# Nanobody variants against a bacterial DUF86 domain-containing protein

Target, a DUF86 domain-containing protein: MPIEPDDVVLNKAAIIERSLRRVREEYAADPELRNFTHIDAMTLNIERACQAAIDLALHVVSVRHLGMPQSSGDAFKLLNRAGLLSVKISAAMSSMTGFRNIAVHEYQDLSLEVLHSIAEAGWLDLVAFCREMGVEIRI

Starting nanobody: QLQLVESGGGLVQAGGSMRLSCAASRNILPYLVGWHRQAPGKQRELVAKIYGSTTRYADSVKGRFTISRDNTKNTVYLQMNSLKVEDTAVYYCAAHKPWSDLFYWGQGTQVTVSS

Every structure and binding effect described here is a computational prediction, not a measurement.

## Trial 1: p.Tyr51Arg, p.His96Arg, p.Pro98His

In the starting nanobody, the initial baseline, Tyr51 (CDR2) contacts target Ala121 and hydrogen-bonds to Asp125. In CDR3, His96 grazes target Glu113 and Ser117, while Pro98 meets Ala121 and makes a backbone hydrogen bond to Ser117. The mutant complex is predicted to be far less tight than the baseline's. It cannot be placed reliably, and no single mutation can be blamed.

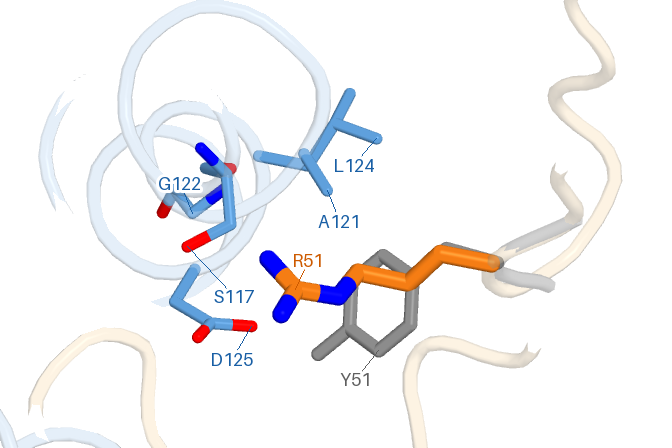
p.Tyr51Arg on the baseline pose near target Ala121 and Asp125, with the old side chain gray, the new orange and target residues blue. These views use one predicted model apiece and draw its polar contacts as dashes; a bond that most other predictions lack is treated as absent in the text.

## Trial 2: p.Arg56Ile

Binder Arg56 (CDR2) lies against target Glu120 and forms a salt bridge with it. The variant shows a gain in predicted affinity and becomes the baseline. Ile56 keeps the contact without the charge. Binder Lys49 already pairs with Glu120, so a compact hydrophobic neighbor may suit it better than another cation.

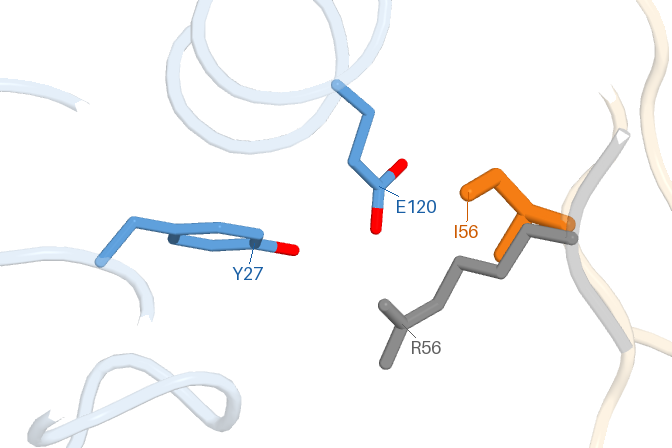
p.Arg56Ile beside target Tyr27 and Glu120.

## Trial 3: p.Tyr51Lys, p.Asp101Ser, p.Phe103Gly

Binder Tyr51 engages target Ala121 and Asp125. In CDR3, Asp101 skims target Ser111 and Val114, and Phe103 rests on Glu113. According to the prediction, the variant binds far worse than the baseline. No dependable pose emerges. Losing two aromatic rings plausibly costs packing, but the individual effects are unresolved.

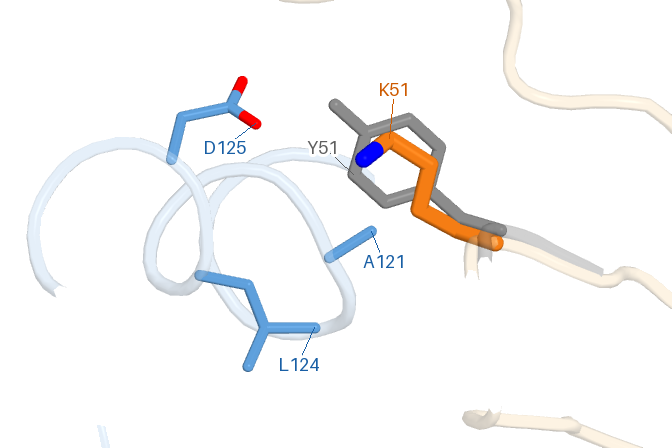
p.Tyr51Lys on the baseline pose, near target Ala121, Leu124 and Asp125.

## Trial 4: p.Trp99Gly

Binder Trp99 (CDR3) nestles among target Cys50, Ser95, Met96, Phe99, Ile118, Gly122 and Leu126, and hydrogen-bonds to Asp125. Modelled binding falls steeply from the baseline. The binder's placement becomes uncertain, probably because glycine leaves this largely hydrophobic pocket between helices empty.

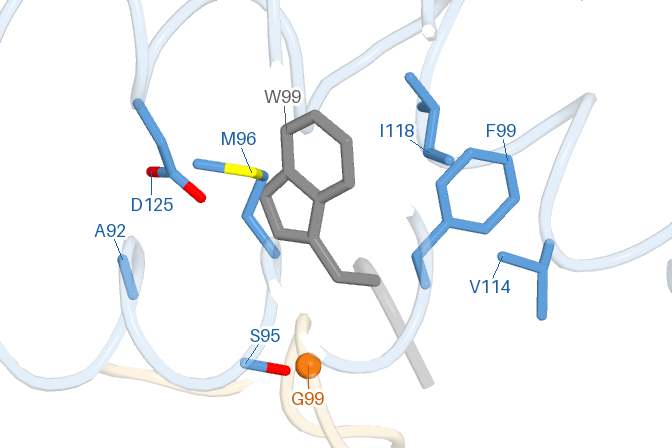
p.Trp99Gly on the baseline pose, among target Met96, Phe99, Ile118 and Asp125.

## Trial 5: p.Ile56Asp

Binder Ile56 leans on target Glu120. Introducing aspartate impairs predicted binding, so isoleucine stays. Asp56 finds no lasting contact, and its charge probably repels Glu120. Binder Leu32 (CDR1) also loses target Ser117, although binder Pro98 gains contact with target Ala121, and binder Asp101 with Ser111 and Val114.

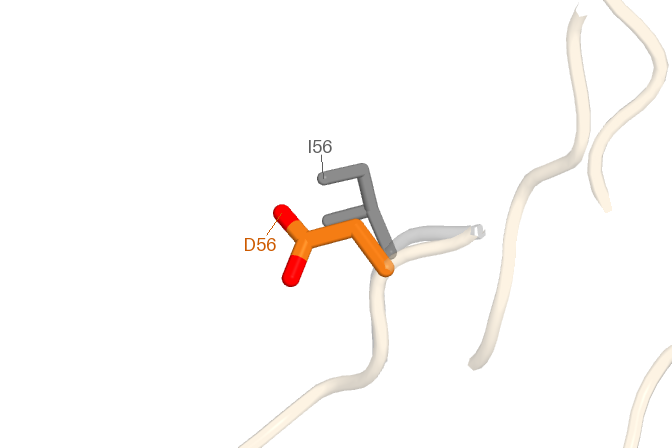
p.Ile56Asp with the old binder laid onto the new pose and no target residue near enough to draw.

## Trial 6: p.Ser100Arg

Binder Ser100 (CDR3) brushes target Ser95 and Val114. Built from the baseline, the variant is predicted to be neither stronger nor weaker, and is not kept. Arg100 settles against target Ser95, while binder Asp101 gains contact with Val114 and a hydrogen bond to Ser111. These additions apparently bring little net benefit.

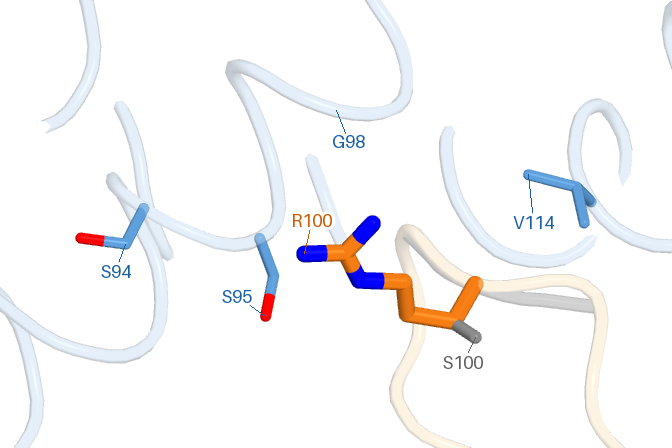
p.Ser100Arg near target Ser95 and Val114.

## Trial 7: p.Leu29Phe, p.Lys49Ala, p.Ile56Trp

Binder Leu29 (CDR1) just reaches target Lys88, while Lys49 (CDR2) forms a salt bridge with target Glu120, which Ile56 also contacts. The resulting complex is modelled as much weaker than the baseline's. Its geometry is unreliable. Removing the salt bridge or crowding the interface with larger rings could each contribute.

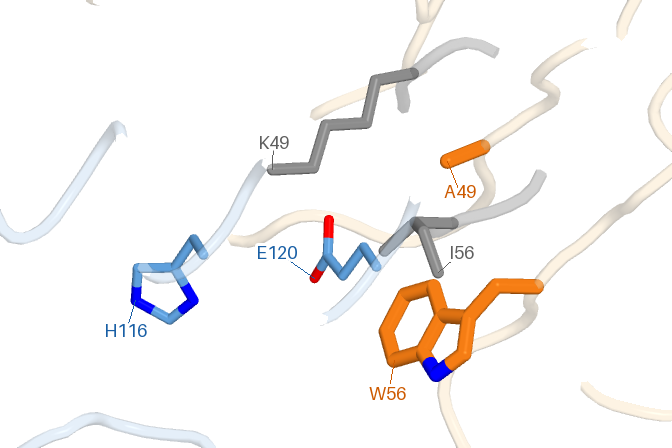
p.Ile56Trp and p.Lys49Ala near target His116 and Glu120.

## Trial 8: p.Leu29Asp, p.Thr54Val, p.Asp101Pro

These binder residues make only marginal contacts: Leu29 with target Lys88, Thr54 (CDR2) with Glu120 and Leu124, and Asp101 with Ser111 and Val114. The variant gains computed affinity and becomes the baseline. Asp29 lies against target Lys88 in a salt bridge, Val54 meets Leu124, and Pro101 rests on Val114. Each pairing is complementary in charge or hydrophobicity, and proline may stiffen CDR3, but the credit cannot be divided.

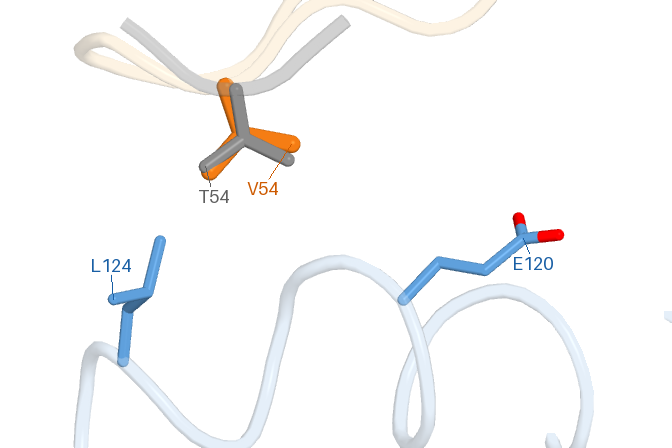
p.Thr54Val beside target Glu120 and Leu124.

## Trial 9: p.Tyr51Phe

Binder Tyr51 lies across target Ala121 and Asp125, hydrogen-bonding to the latter. The prediction has this variant binding worse than the baseline, which stands. Phe51 retains only Ala121. Since phenylalanine lacks just the hydroxyl, the polar link to Asp125 probably matters.

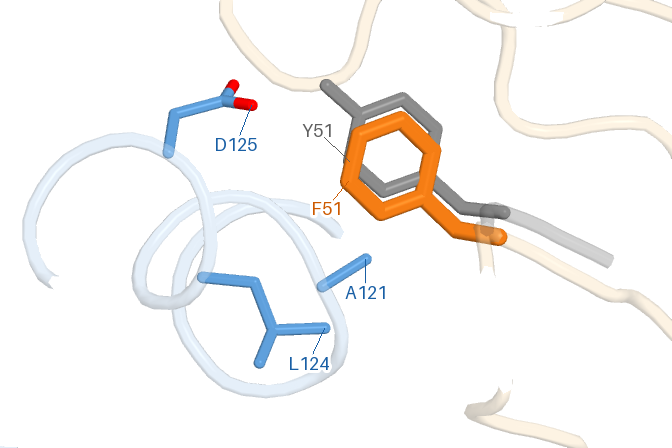
p.Tyr51Phe near target Ala121, Leu124 and Asp125.

## Trial 10: p.Tyr51Trp

A larger ring replaces binder Tyr51 against target Ala121 and Asp125. Per the model, binding moves downward, leaving the baseline unchanged. Trp51 contacts Ala121 and hydrogen-bonds to its backbone, but Asp125 is released and binder Val54 loses target Leu124. The new bond apparently cannot offset these losses.

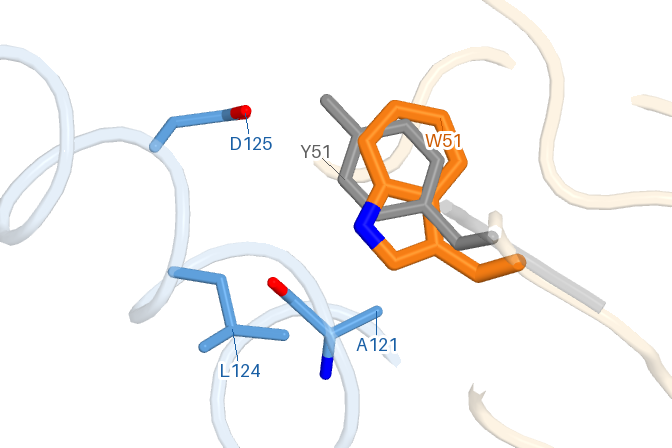
p.Tyr51Trp near target Ala121, Leu124 and Asp125.

## Trial 11: p.Pro98His, p.Trp99Met, p.Ser100Gln

Binder Pro98 hydrogen-bonds to target Ser117 and touches Gly122, Trp99 fills the pocket, and Ser100 grazes Ser95 and Val114. Together, the mutations severely impair predicted binding. No trustworthy pose results. Methionine lacks the indole's breadth and hydrogen-bond donor, a plausible cause, although the flanking mutations may contribute.

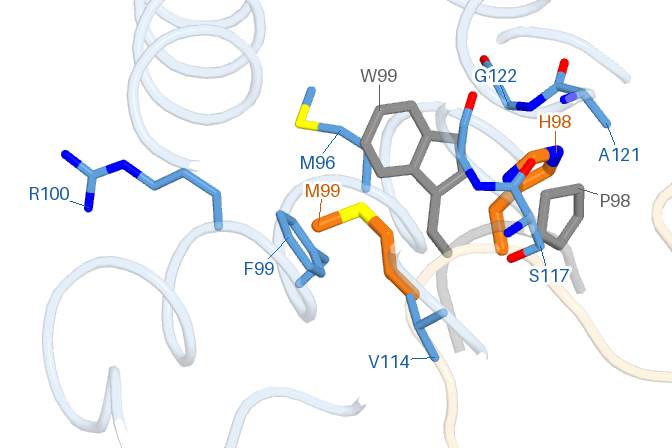
p.Trp99Met and p.Pro98His on the baseline pose, near target Met96, Phe99, Ser117 and Ile118.

## Trial 12: p.Tyr51Gln, p.Ser100Leu

Binder Tyr51 engages target Ala121 and Asp125, while Ser100 skims Ser95 and Val114. The variant is expected to be a far weaker binder than the baseline. Leu100 contacts target Ser95, but Gln51 loses Asp125 and scarcely reaches Ala121. Binder Asp29 and Val54 also lose their packing against target Lys88 and Leu124, respectively. Position 51 is the likelier cause, though it is not isolated.

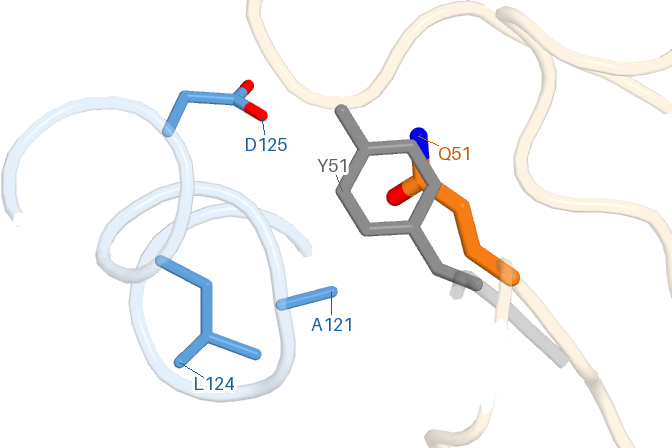
p.Tyr51Gln near target Ala121, Leu124 and Asp125.

## Trial 13: p.Tyr51Arg, p.Lys97Ile

Binder Tyr51 engages target Ala121 and Asp125, and Lys97 (CDR3) lightly touches Ser95. The mutant complex is predicted to be tighter, and this variant becomes the baseline. Arg51 forms a salt bridge with Asp125, while Ile97 remains marginal. Binder Leu32 and Pro98 gain packing against target Ala121 and Ser117, respectively, as binder Asp29 and Val54 lose theirs against Lys88 and Leu124.

The salt bridge is a plausible source of the gain, although Ile97 could act indirectly. Arg51 also appears in trial 1, suggesting that the loss there reflects the accompanying mutations or the different background.

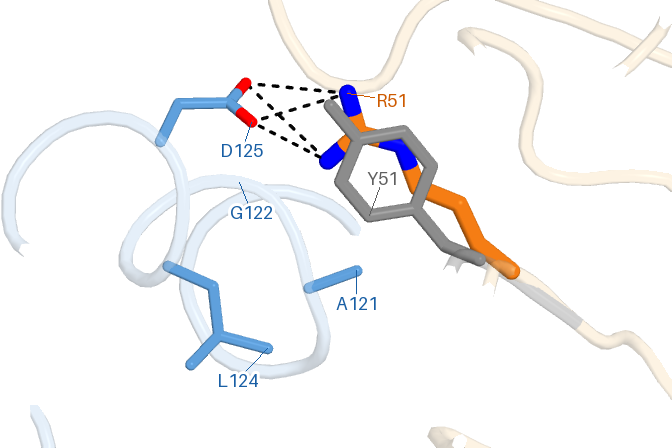
p.Tyr51Arg near target Ala121, Gly122, Leu124 and Asp125.

## Trial 14: p.Pro98Val, p.Ser100Gly

Binder Pro98 sits against target Ser117 and Gly122, and Ser100 brushes Val114. According to the prediction, the variant binds worse than the baseline. Val98 keeps the Ser117 contact and backbone hydrogen bond but trades Gly122 for Ala121, and Gly100 stays peripheral. Binder Asp29 loses its salt bridge to target Lys88. Both mutations may loosen the loop that presents Trp99.

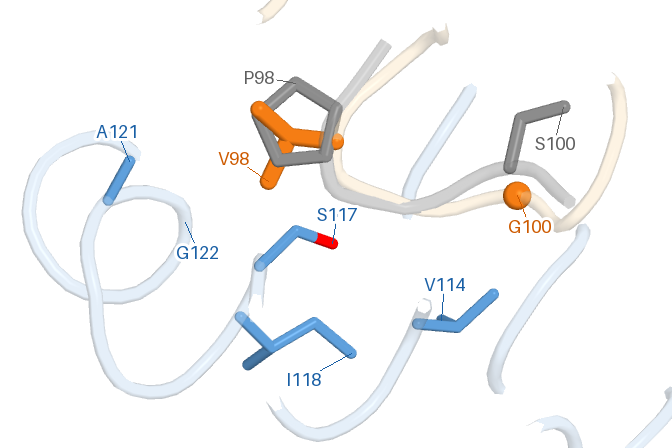
p.Pro98Val and p.Ser100Gly near target Val114, Ser117, Ala121 and Gly122.

## Trial 15: p.Leu32Asn, p.Pro98Leu, p.Trp99Phe

Binder Leu32 covers target Ser117 and Ala121, Pro98 meets Ser117 and Gly122, and Trp99 occupies the pocket. Modelled binding drops far below the baseline. The pose is unresolved. Phenylalanine probably underfills the pocket, and its ring cannot hydrogen-bond to target Asp125, but the other mutations may also cost packing.

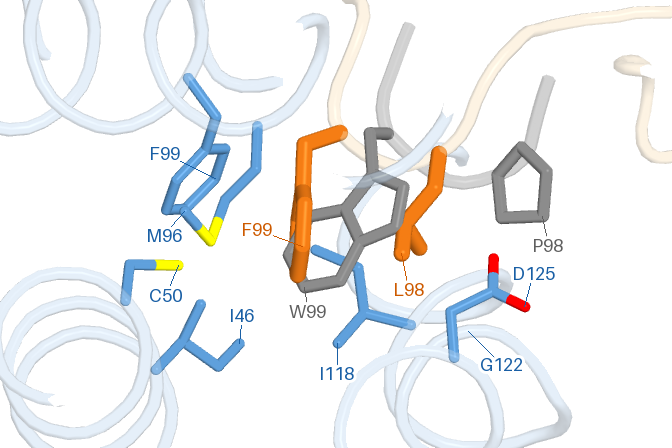
p.Trp99Phe and p.Pro98Leu on the baseline pose, near target Cys50, Met96, Phe99 and Asp125.

## Trial 16: p.Ser100Lys

Binder Ser100 makes glancing contact with target Val114. Introducing lysine has essentially no effect on predicted binding, and the baseline stands. Lys100 reaches target Ser95, and binder His96 gains a hydrogen bond to target Ser117 as Pro98 loses its own. As with arginine, reaching Ser95 seems to add little.

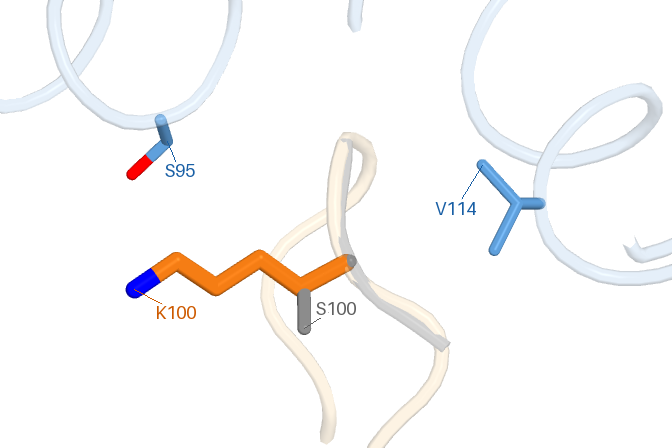
p.Ser100Lys beside target Ser95 and Val114.

## Final design: p.Leu29Asp, p.Tyr51Arg, p.Thr54Val, p.Arg56Ile, p.Lys97Ile, p.Asp101Pro

The best design accumulates the mutations of trials 2, 8 and 13. It is predicted to bind far better than the start, with a confidently modelled interface.

Final nanobody: QLQLVESGGGLVQAGGSMRLSCAASRNIDPYLVGWHRQAPGKQRELVAKIRGSVTIYADSVKGRFTISRDNTKNTVYLQMNSLKVEDTAVYYCAAHIPWSPLFYWGQGTQVTVSS

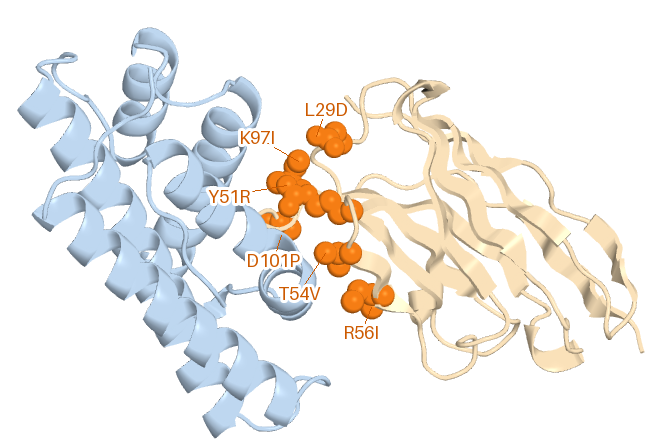
The final complex, with the target pale blue, the binder pale orange and side chains that differ from the start as orange spheres.

## What the target wants from a binder

The predictions favor tryptophan at binder position 99, filling the hydrophobic pocket and hydrogen-bonding to target Asp125, with proline before it at 98. At position 51 they favor a side chain that also engages Asp125: tyrosine, or arginine as tested alongside Ile97. Beside target Glu120, isoleucine at 56 is preferred to arginine or aspartate.

Other binder residues have support only from combined mutations. Lys49 pairs with target Glu113 and Glu120, and Asp29 with target Lys88, while Leu32, Pro101 and Phe103 supply nonpolar packing. Val54 is retained, although its packing against target Leu124 does not persist. Position 100 accepts arginine or lysine without predicted benefit.

The predictions disfavor shrinking Trp99, placing an acid at 56, losing the link from position 51 to Asp125 and, less certainly, making the CDR3 tip more flexible.